# Mutating a nanobody against an actinomycete ABM domain protein

The target is an ABM domain-containing protein from Actinomycetes.

Target sequence: MTSAGSNEGGTVLELVVFRAKEGVTRERLLGTVDAVSEWARAQPGFVSRDLTYDAAGDRWVEMIWWTSTADAEASVKAAETSDLCAPMFALIDPESMLFLHGVPQIERVVA

Starting nanobody, numbered sequentially along the chain: QVQLVESGGGLVQAGGSLRLSCAASGINVGFFIMAWYRQDPGKQRALVARIRDADRTNYDDSVKGRFTISRDNAKNTVHLQMNSLKPEDTAVYYCNAESMLSSNQYWGQGTQVTVSS

In silico complex, binder last:
Amino acid sequence: MTSAGSNEGGTVLELVVFRAKEGVTRERLLGTVDAVSEWARAQPGFVSRDLTYDAAGDRWVEMIWWTSTADAEASVKAAETSDLCAPMFALIDPESMLFLHGVPQIERVVA
Amino acid sequence: QVQLVESGGGLVQAGGSLRLSCAASGINVGFFIMAWYRQDPGKQRALVARIRDADRTNYDDSVKGRFTISRDNAKNTVHLQMNSLKPEDTAVYYCNAESMLSSNQYWGQGTQVTVSS
């Protein structure tokens, strides 16, 4: 039995939770999103990206699925020097950031 | 492009002070372990001071109490305040950024500090 269909081939979750810097509006942060998605689609092992917003905590939640831990780790290095990612990184409050890679422990449960 | 540009070096008499600055572009200094290293002729670079998450700092024993590293996330800069300078502090000083996430490192070109007796 395979779980490939439940996470569209991804085996590693990159989870990032952060607040934007003081004075950064949701509109300004959202203005950086398309460039990061363009960058992500070009990375080896990219599967999918979701960006959501928690209004109660004024926090953003980014989820990127990768086909392997090695691809996820390589993407972090590539993002740090990417002109496409730099505008978004400039808006993040680095002291607020939670960053992790998670490996699925169950098959994705779907309706 | 990542660039780290040091400034503030120069010639100073023993007992004097200098303030080194490192201006970063292409990275957010808050996501990096920032450091100052020194290099003596013919030797490997040696750690002088380091600043990391929550502004936790570490110093080489020879500079404790005299040097202070600080970070300004809004200006994307790191500084080394060098007080009570001694001739043995003469060296090229380098800004270094090490990613907390990827372990990638980036280096500046260095700035000369010369302390005359």

Every structure here, and every gain, loss or lack of effect, is estimated by computation rather than measured.

## Step 1: F31I+D53T+M100I

The starting nanobody is the template. What happens when each of its CDRs takes one mutation?

Result: The variant is expected to be a weaker binder, and the template stays. In the template, F31 lies against target I92, P94 and M97, while D53 and M100 have no lasting contact. The variant cannot be placed reliably on the target, so its contacts cannot explain the drop or single out a mutation.

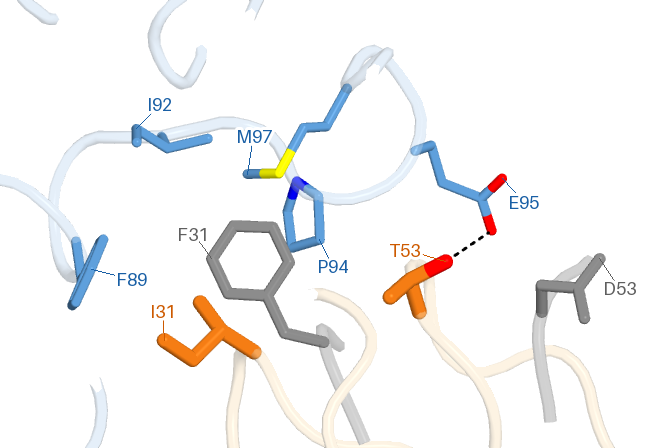
F31I and D53T with target F89, I92, P94, E95 and M97, showing old side chains in gray, new ones in orange and target residues in blue. In every panel, a dashed line is a polar contact in that particular model; the text follows the consensus of the predictions, so the two can differ.

## Step 2: D53T+R56N+S103D

How does the nanobody fare with two small polar residues in CDR2 and an acid in CDR3?

Result: These mutations are predicted to boost binding and enter the template. None of the old residues engaged the target steadily. Now T53 rests on target P94 and hydrogen-bonds to E95, and D103 forms a salt bridge with target K77; N56 stays clear. Removing a negative charge near E95 and adding one near K77 both make electrostatic sense, though their contributions cannot be separated.

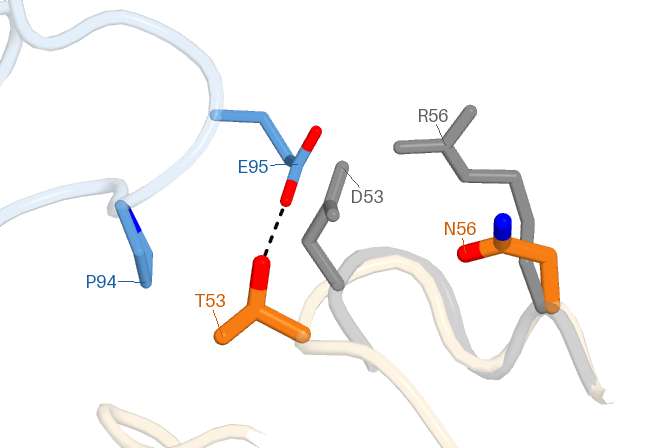
D53T and R56N with target P94 and E95, the old binder overlaid on the new pose.

## Step 3: F31I+F32L+Y106R

What if aliphatic residues replace the CDR1 phenylalanines and arginine replaces a CDR3 tyrosine?

Result: The combination is expected to reduce affinity sharply and is discarded. In the template, F31 touches target F89, I92, P94 and M97, F32 leans on target E80, and Y106 grazes target T81. The variant has no dependable binding position. Losing so much aromatic surface at once may be the cause.

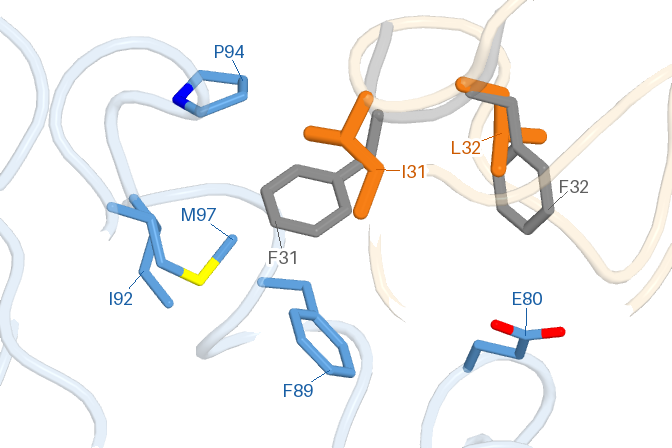
F31I and F32L with target E80, F89, I92, P94 and M97, the variant overlaid on the earlier design's pose.

## Step 4: F31I+D55R+M100I

What do the two isoleucines of step 1 do on the current template, alongside a charge reversal in CDR2?

Result: This design is expected to be a stronger binder and becomes the template. I31 keeps target F89, gives up I92, P94 and M97, and reaches E80. I100 settles against target M97, whereas M100 only brushed P94. R55 lightly touches target E95, where D55 had no steady partner.

Elsewhere, binder V2 leaves target T81, while binder N28 gains hydrogen bonds to the backbone of target A79 and E80, suggesting that CDR1 reseats. F31I also featured in steps 1 and 3, so a mutation's company matters.

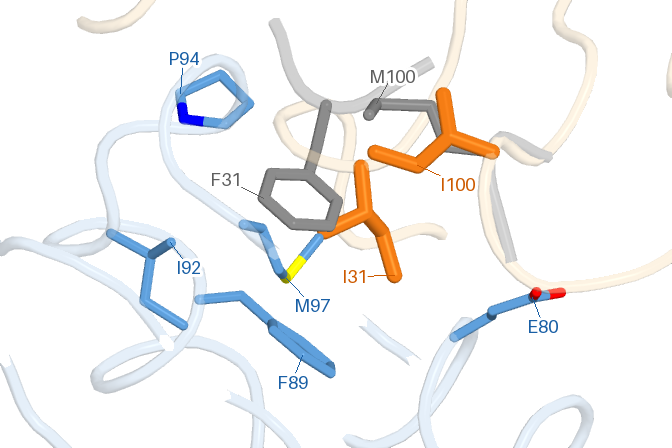
F31I and M100I with target E80, F89, I92, P94 and M97.

## Step 5: N58K+N104S

How does replacing an asparagine in CDR2 and another in CDR3 affect the design?

Result: The pair is predicted to be beneficial and is carried forward. S104 keeps the hydrogen bond that N104 made to target E80 but no longer lies against K77. Position 58 has no steady contact before or after, and binder T53 picks up contact with target P94. A compact hydroxyl may suit the space beside E80, but neither mutation is tested alone.

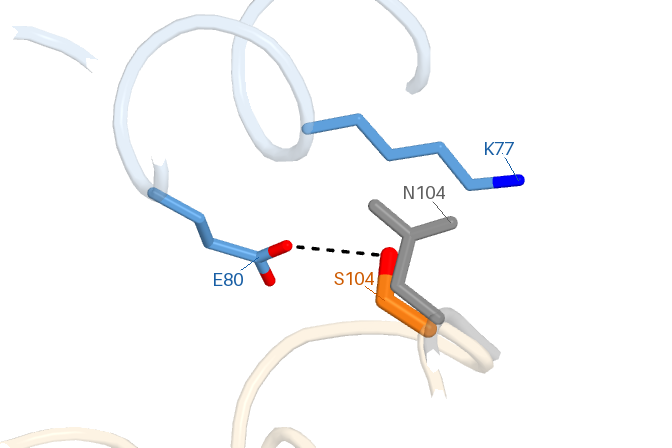
N104S with target K77 and E80.

## Step 6: R52L

What follows when a CDR2 arginine becomes leucine?

Result: R52L is expected to enhance affinity and joins the template. The arginine only skimmed target P94. Leucine sits against both P94 and E95, and binder I100 gains contact with P94 too. Proline's ring offers a nonpolar surface, which leucine probably covers better than a long, charged side chain does.

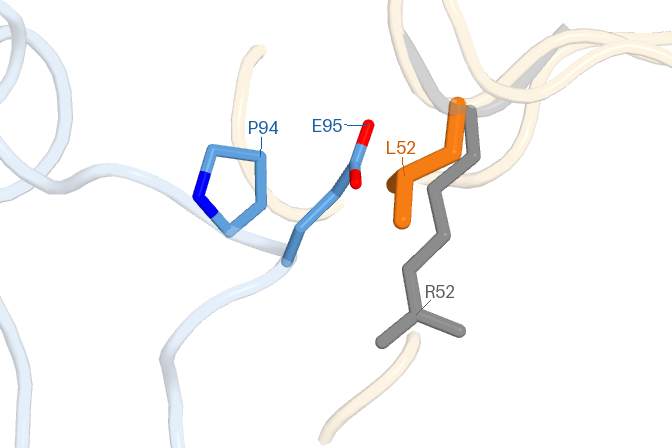
R52L with target P94 and E95.

## Step 7: N28E+F32R+L52M

What is the effect of two new charges in CDR1 and a methionine in CDR2?

Result: Binding is predicted to diminish greatly, so the template is unchanged. There, N28 hydrogen-bonds to the backbone of target A79, E80 and S82 and nestles against A86 and F89. F32 rests on target E80, and L52 on P94 and E95.

No trustworthy complex emerges for the variant. Glutamate cannot donate side-chain hydrogen bonds as asparagine does, which makes N28E a plausible contributor, but the other mutations may matter as much.

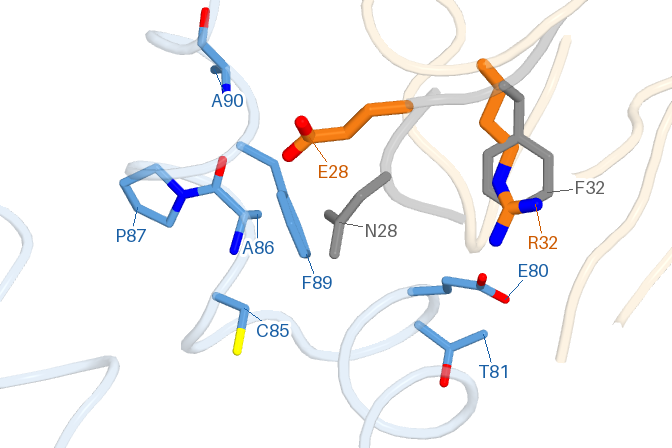
N28E and F32R with target E80, T81, C85, A86, P87, F89 and A90, the variant overlaid on the earlier design's pose.

## Step 8: D103W

What happens when tryptophan takes the place of the CDR3 aspartate?

Result: D103W is predicted to be deleterious and is dropped. The salt bridge to target K77 disappears, and the indole finds no steady partner. Binder S104 also loses its hydrogen bond to target E80, and L52 its contact with E95; a new bond from the binder's S102 backbone to E80 apparently does not compensate. This single mutation supports the value of an acid facing K77.

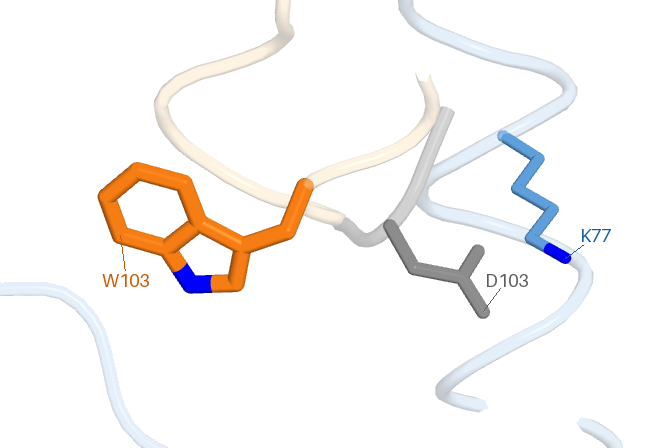
D103W with target K77.

## Step 9: V29F

How does the design respond to phenylalanine in place of a CDR1 valine?

Result: The mutant is expected to be a stronger binder, and F29 enters the template. Neither residue touches the target consistently, so contacts do not explain the gain. The ring might support the shape of the loop, but that is conjecture.

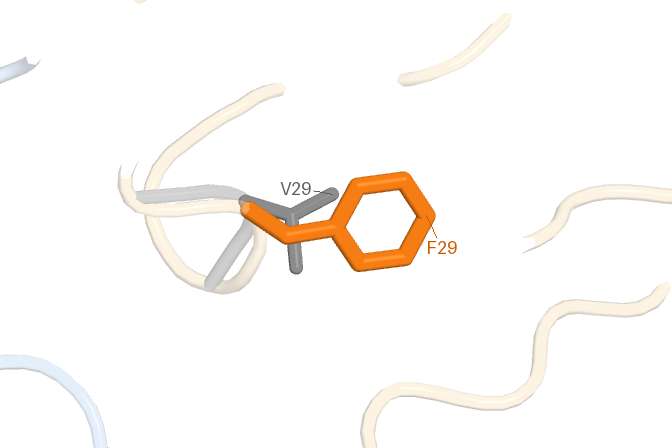
V29F, with no target residue near enough to be drawn.

## Step 10: R55Y

What changes when the arginine at CDR2 position 55 becomes tyrosine?

Result: The swap is predicted to be neutral, and the template keeps R55. Both side chains merely graze target E95. Although arginine and glutamate carry opposite charges, this marginal contact seems to gain little from the attraction.

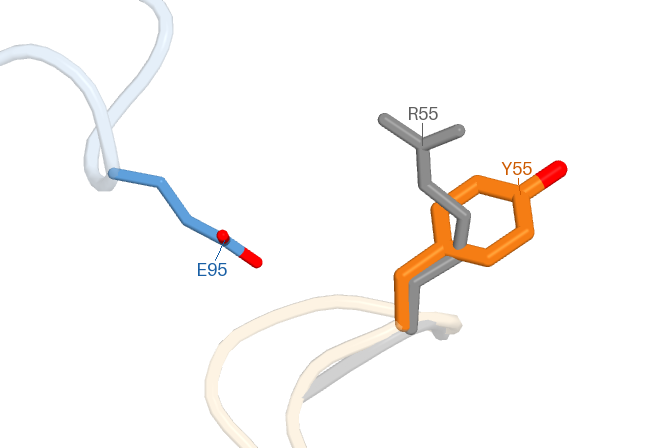
R55Y with target E95.

## Step 11: L101A

What does trimming a CDR3 leucine to alanine do?

Result: L101A is expected to reduce affinity and is not kept. Leucine spans a hydrophobic patch formed by target V76, F89, M97 and F99. Alanine reaches only F99, and binder I31 also loses touch with target E80. A methyl group is probably too small to cover this patch.

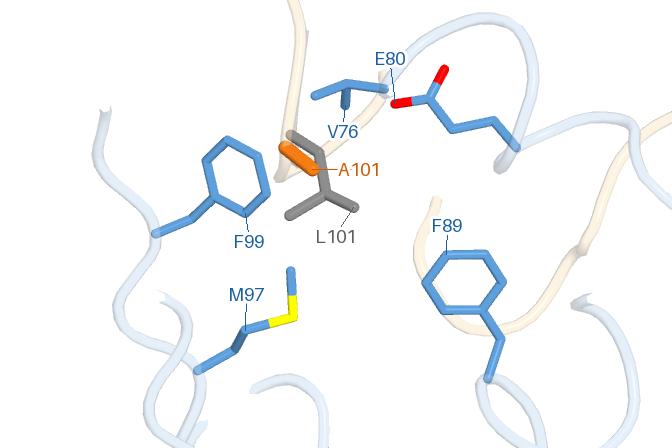
L101A with target V76, E80, F89, M97 and F99.

## Step 12: T53N+S99K+I100S

How do asparagine in CDR2 and a lysine and serine in CDR3 perform together?

Result: The variant is expected to be a much weaker binder and is set aside. In the template, T53 hydrogen-bonds to target E95, S99 hydrogen-bonds to target E80, and both T53 and I100 touch target P94. The variant's placement is too uncertain to read contacts from. Lysine could complement E80 in charge yet be too long for the space, and serine removes nonpolar surface beside P94; either explanation is tentative.

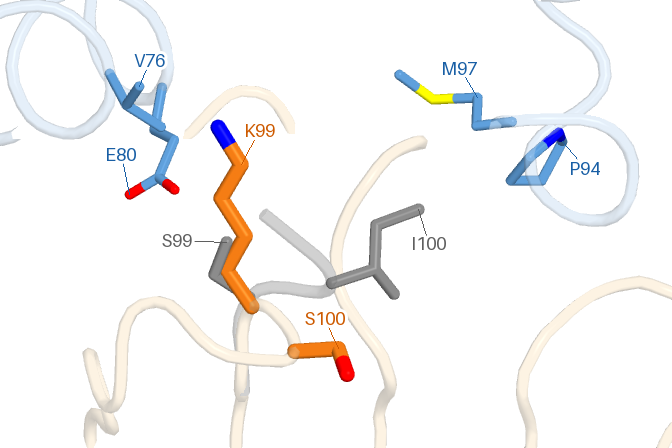
I100S and S99K with target V76, E80, P94 and M97, the variant overlaid on the earlier design's pose.

## Step 13: T53P+L101I+S102T

What comes of a proline in CDR2 and two conservative swaps in CDR3?

Result: The set is predicted to be strongly deleterious, and the template stands. P53 still touches target P94 but, lacking a hydroxyl, loses threonine's hydrogen bond to E95. I101 retains target V76, M97 and F99 but misses F89. T102 preserves serine's contact with target K77 and its bond to E80, while also pressing against V76 and E80.

Binder A54 gains target E95, and L52 loses P94. The losses around CDR2 and the hydrophobic patch seem to outweigh the additions.

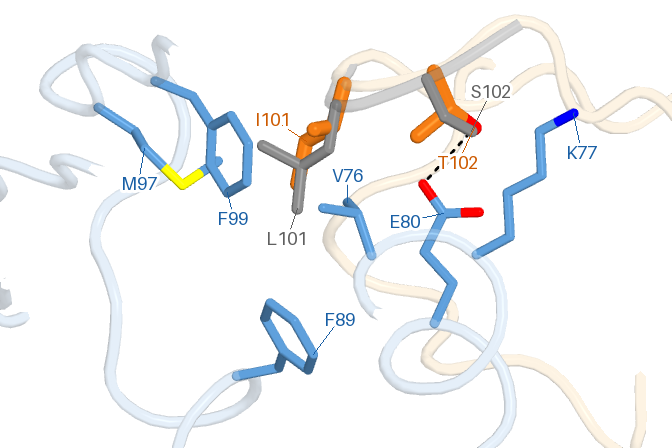
L101I and S102T with target V76, K77, E80, F89, M97 and F99.

## Step 14: G26Q+L52I+S99R

What if CDR1 gains a glutamine, CDR2 an isoleucine and CDR3 an arginine?

Result: A large reduction in affinity is expected, so none is adopted. The template's G26 just brushes target T81, L52 covers target P94 and E95, and S99 bonds to target E80. The variant lacks a reliable binding arrangement. As in step 12, a long, basic residue replaces S99, hinting at limited room, though both steps include other mutations.

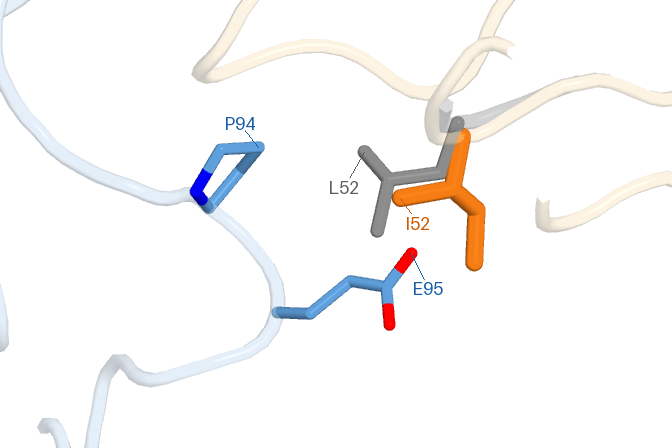
L52I with target P94 and E95, the variant overlaid on the earlier design's pose.

## Step 15: G26R

How does arginine alone fare in place of that CDR1 glycine?

Result: G26R is expected to leave affinity about the same, and the template retains glycine. Either residue has only a glancing contact with target T81. This position appears to tolerate bulk, which points suspicion in step 14 toward L52I or S99R.

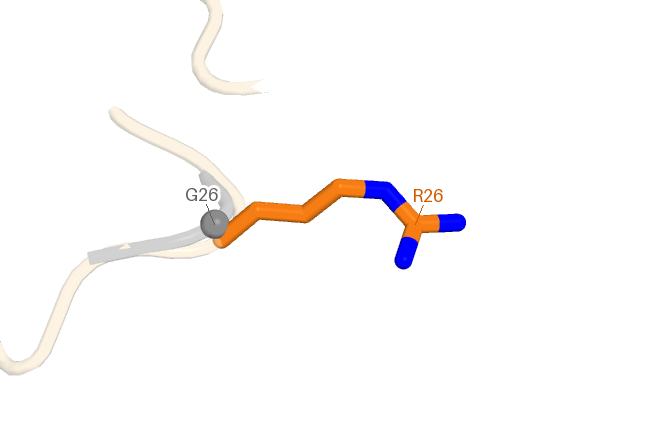
G26R, with no target residue near enough to be drawn.

## Step 16: N56K+L101V+S104D

What is the outcome with lysine in CDR2 and valine and aspartate in CDR3?

Result: The trio is predicted to diminish binding and is not carried forward. K56 lies against target E95, which N56 hardly reached, and binder R55 gains a salt bridge to E95. D104 forms a salt bridge with target K77, but it replaces serine's hydrogen bond to E80 with a negative charge close to that glutamate. V101 keeps target V76 and F99 and touches E80, yet loses F89 and M97. Repulsion and poorer hydrophobic coverage may outweigh the new ion pairs.

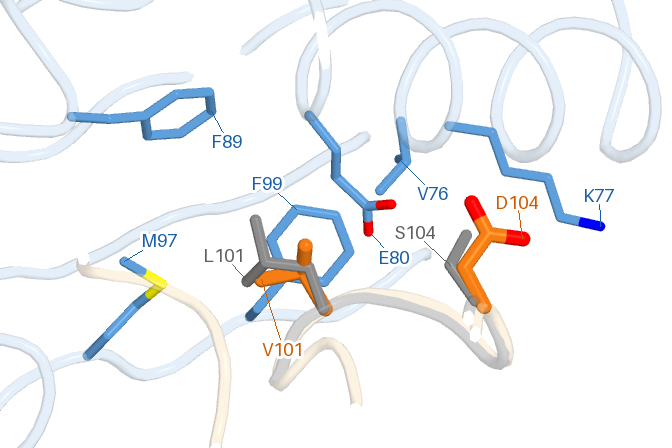
L101V and S104D with target V76, K77, E80, F89, M97 and F99.

## The resulting design

The best design overall is the template from step 9, carrying V29F+F31I+R52L+D53T+D55R+R56N+N58K+M100I+S103D+N104S. It is expected to be a far stronger binder than the starting nanobody, and its interface is predicted with confidence.

Final sequence: QVQLVESGGGLVQAGGSLRLSCAASGINFGIFIMAWYRQDPGKQRALVARILTARNTKYDDSVKGRFTISRDNAKNTVHLQMNSLKPEDTAVYYCNAESILSDSQYWGQGTQVTVSS

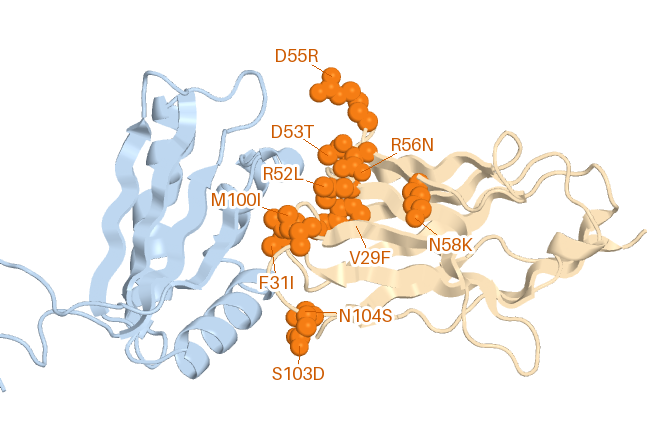
The whole final complex, with the target in pale blue, the binder in pale orange and side chains that differ from the start as orange spheres.

## What this target wants from a binder

The predictions favor small hydrogen-bond donors around target E80, supplied by binder S99, S102 and S104, and an aspartate at binder position 103 facing target K77. In CDR1, they favor N28 bonding to the backbone of target A79, E80 and S82, with I31 against E80 and F89 and F32 against E80.

The target's hydrophobic patch of V76, F89, M97 and F99 is best served by leucine at binder position 101; every replacement tried loses F89. Around target P94 and E95, the models prefer the binder's nonpolar L52 and I100, with T53 donating a hydrogen bond to E95. Binder F29 is favored without direct contact, while positions 26 and 55 tolerate the single swaps tried.

The predictions argue against shrinking binder L101 or giving up the charge of D103. More tentatively, since these mutations come only in combinations, they disfavor long, basic residues at binder position 99, acids at 28 or 104, and losing the hydroxyl at 53.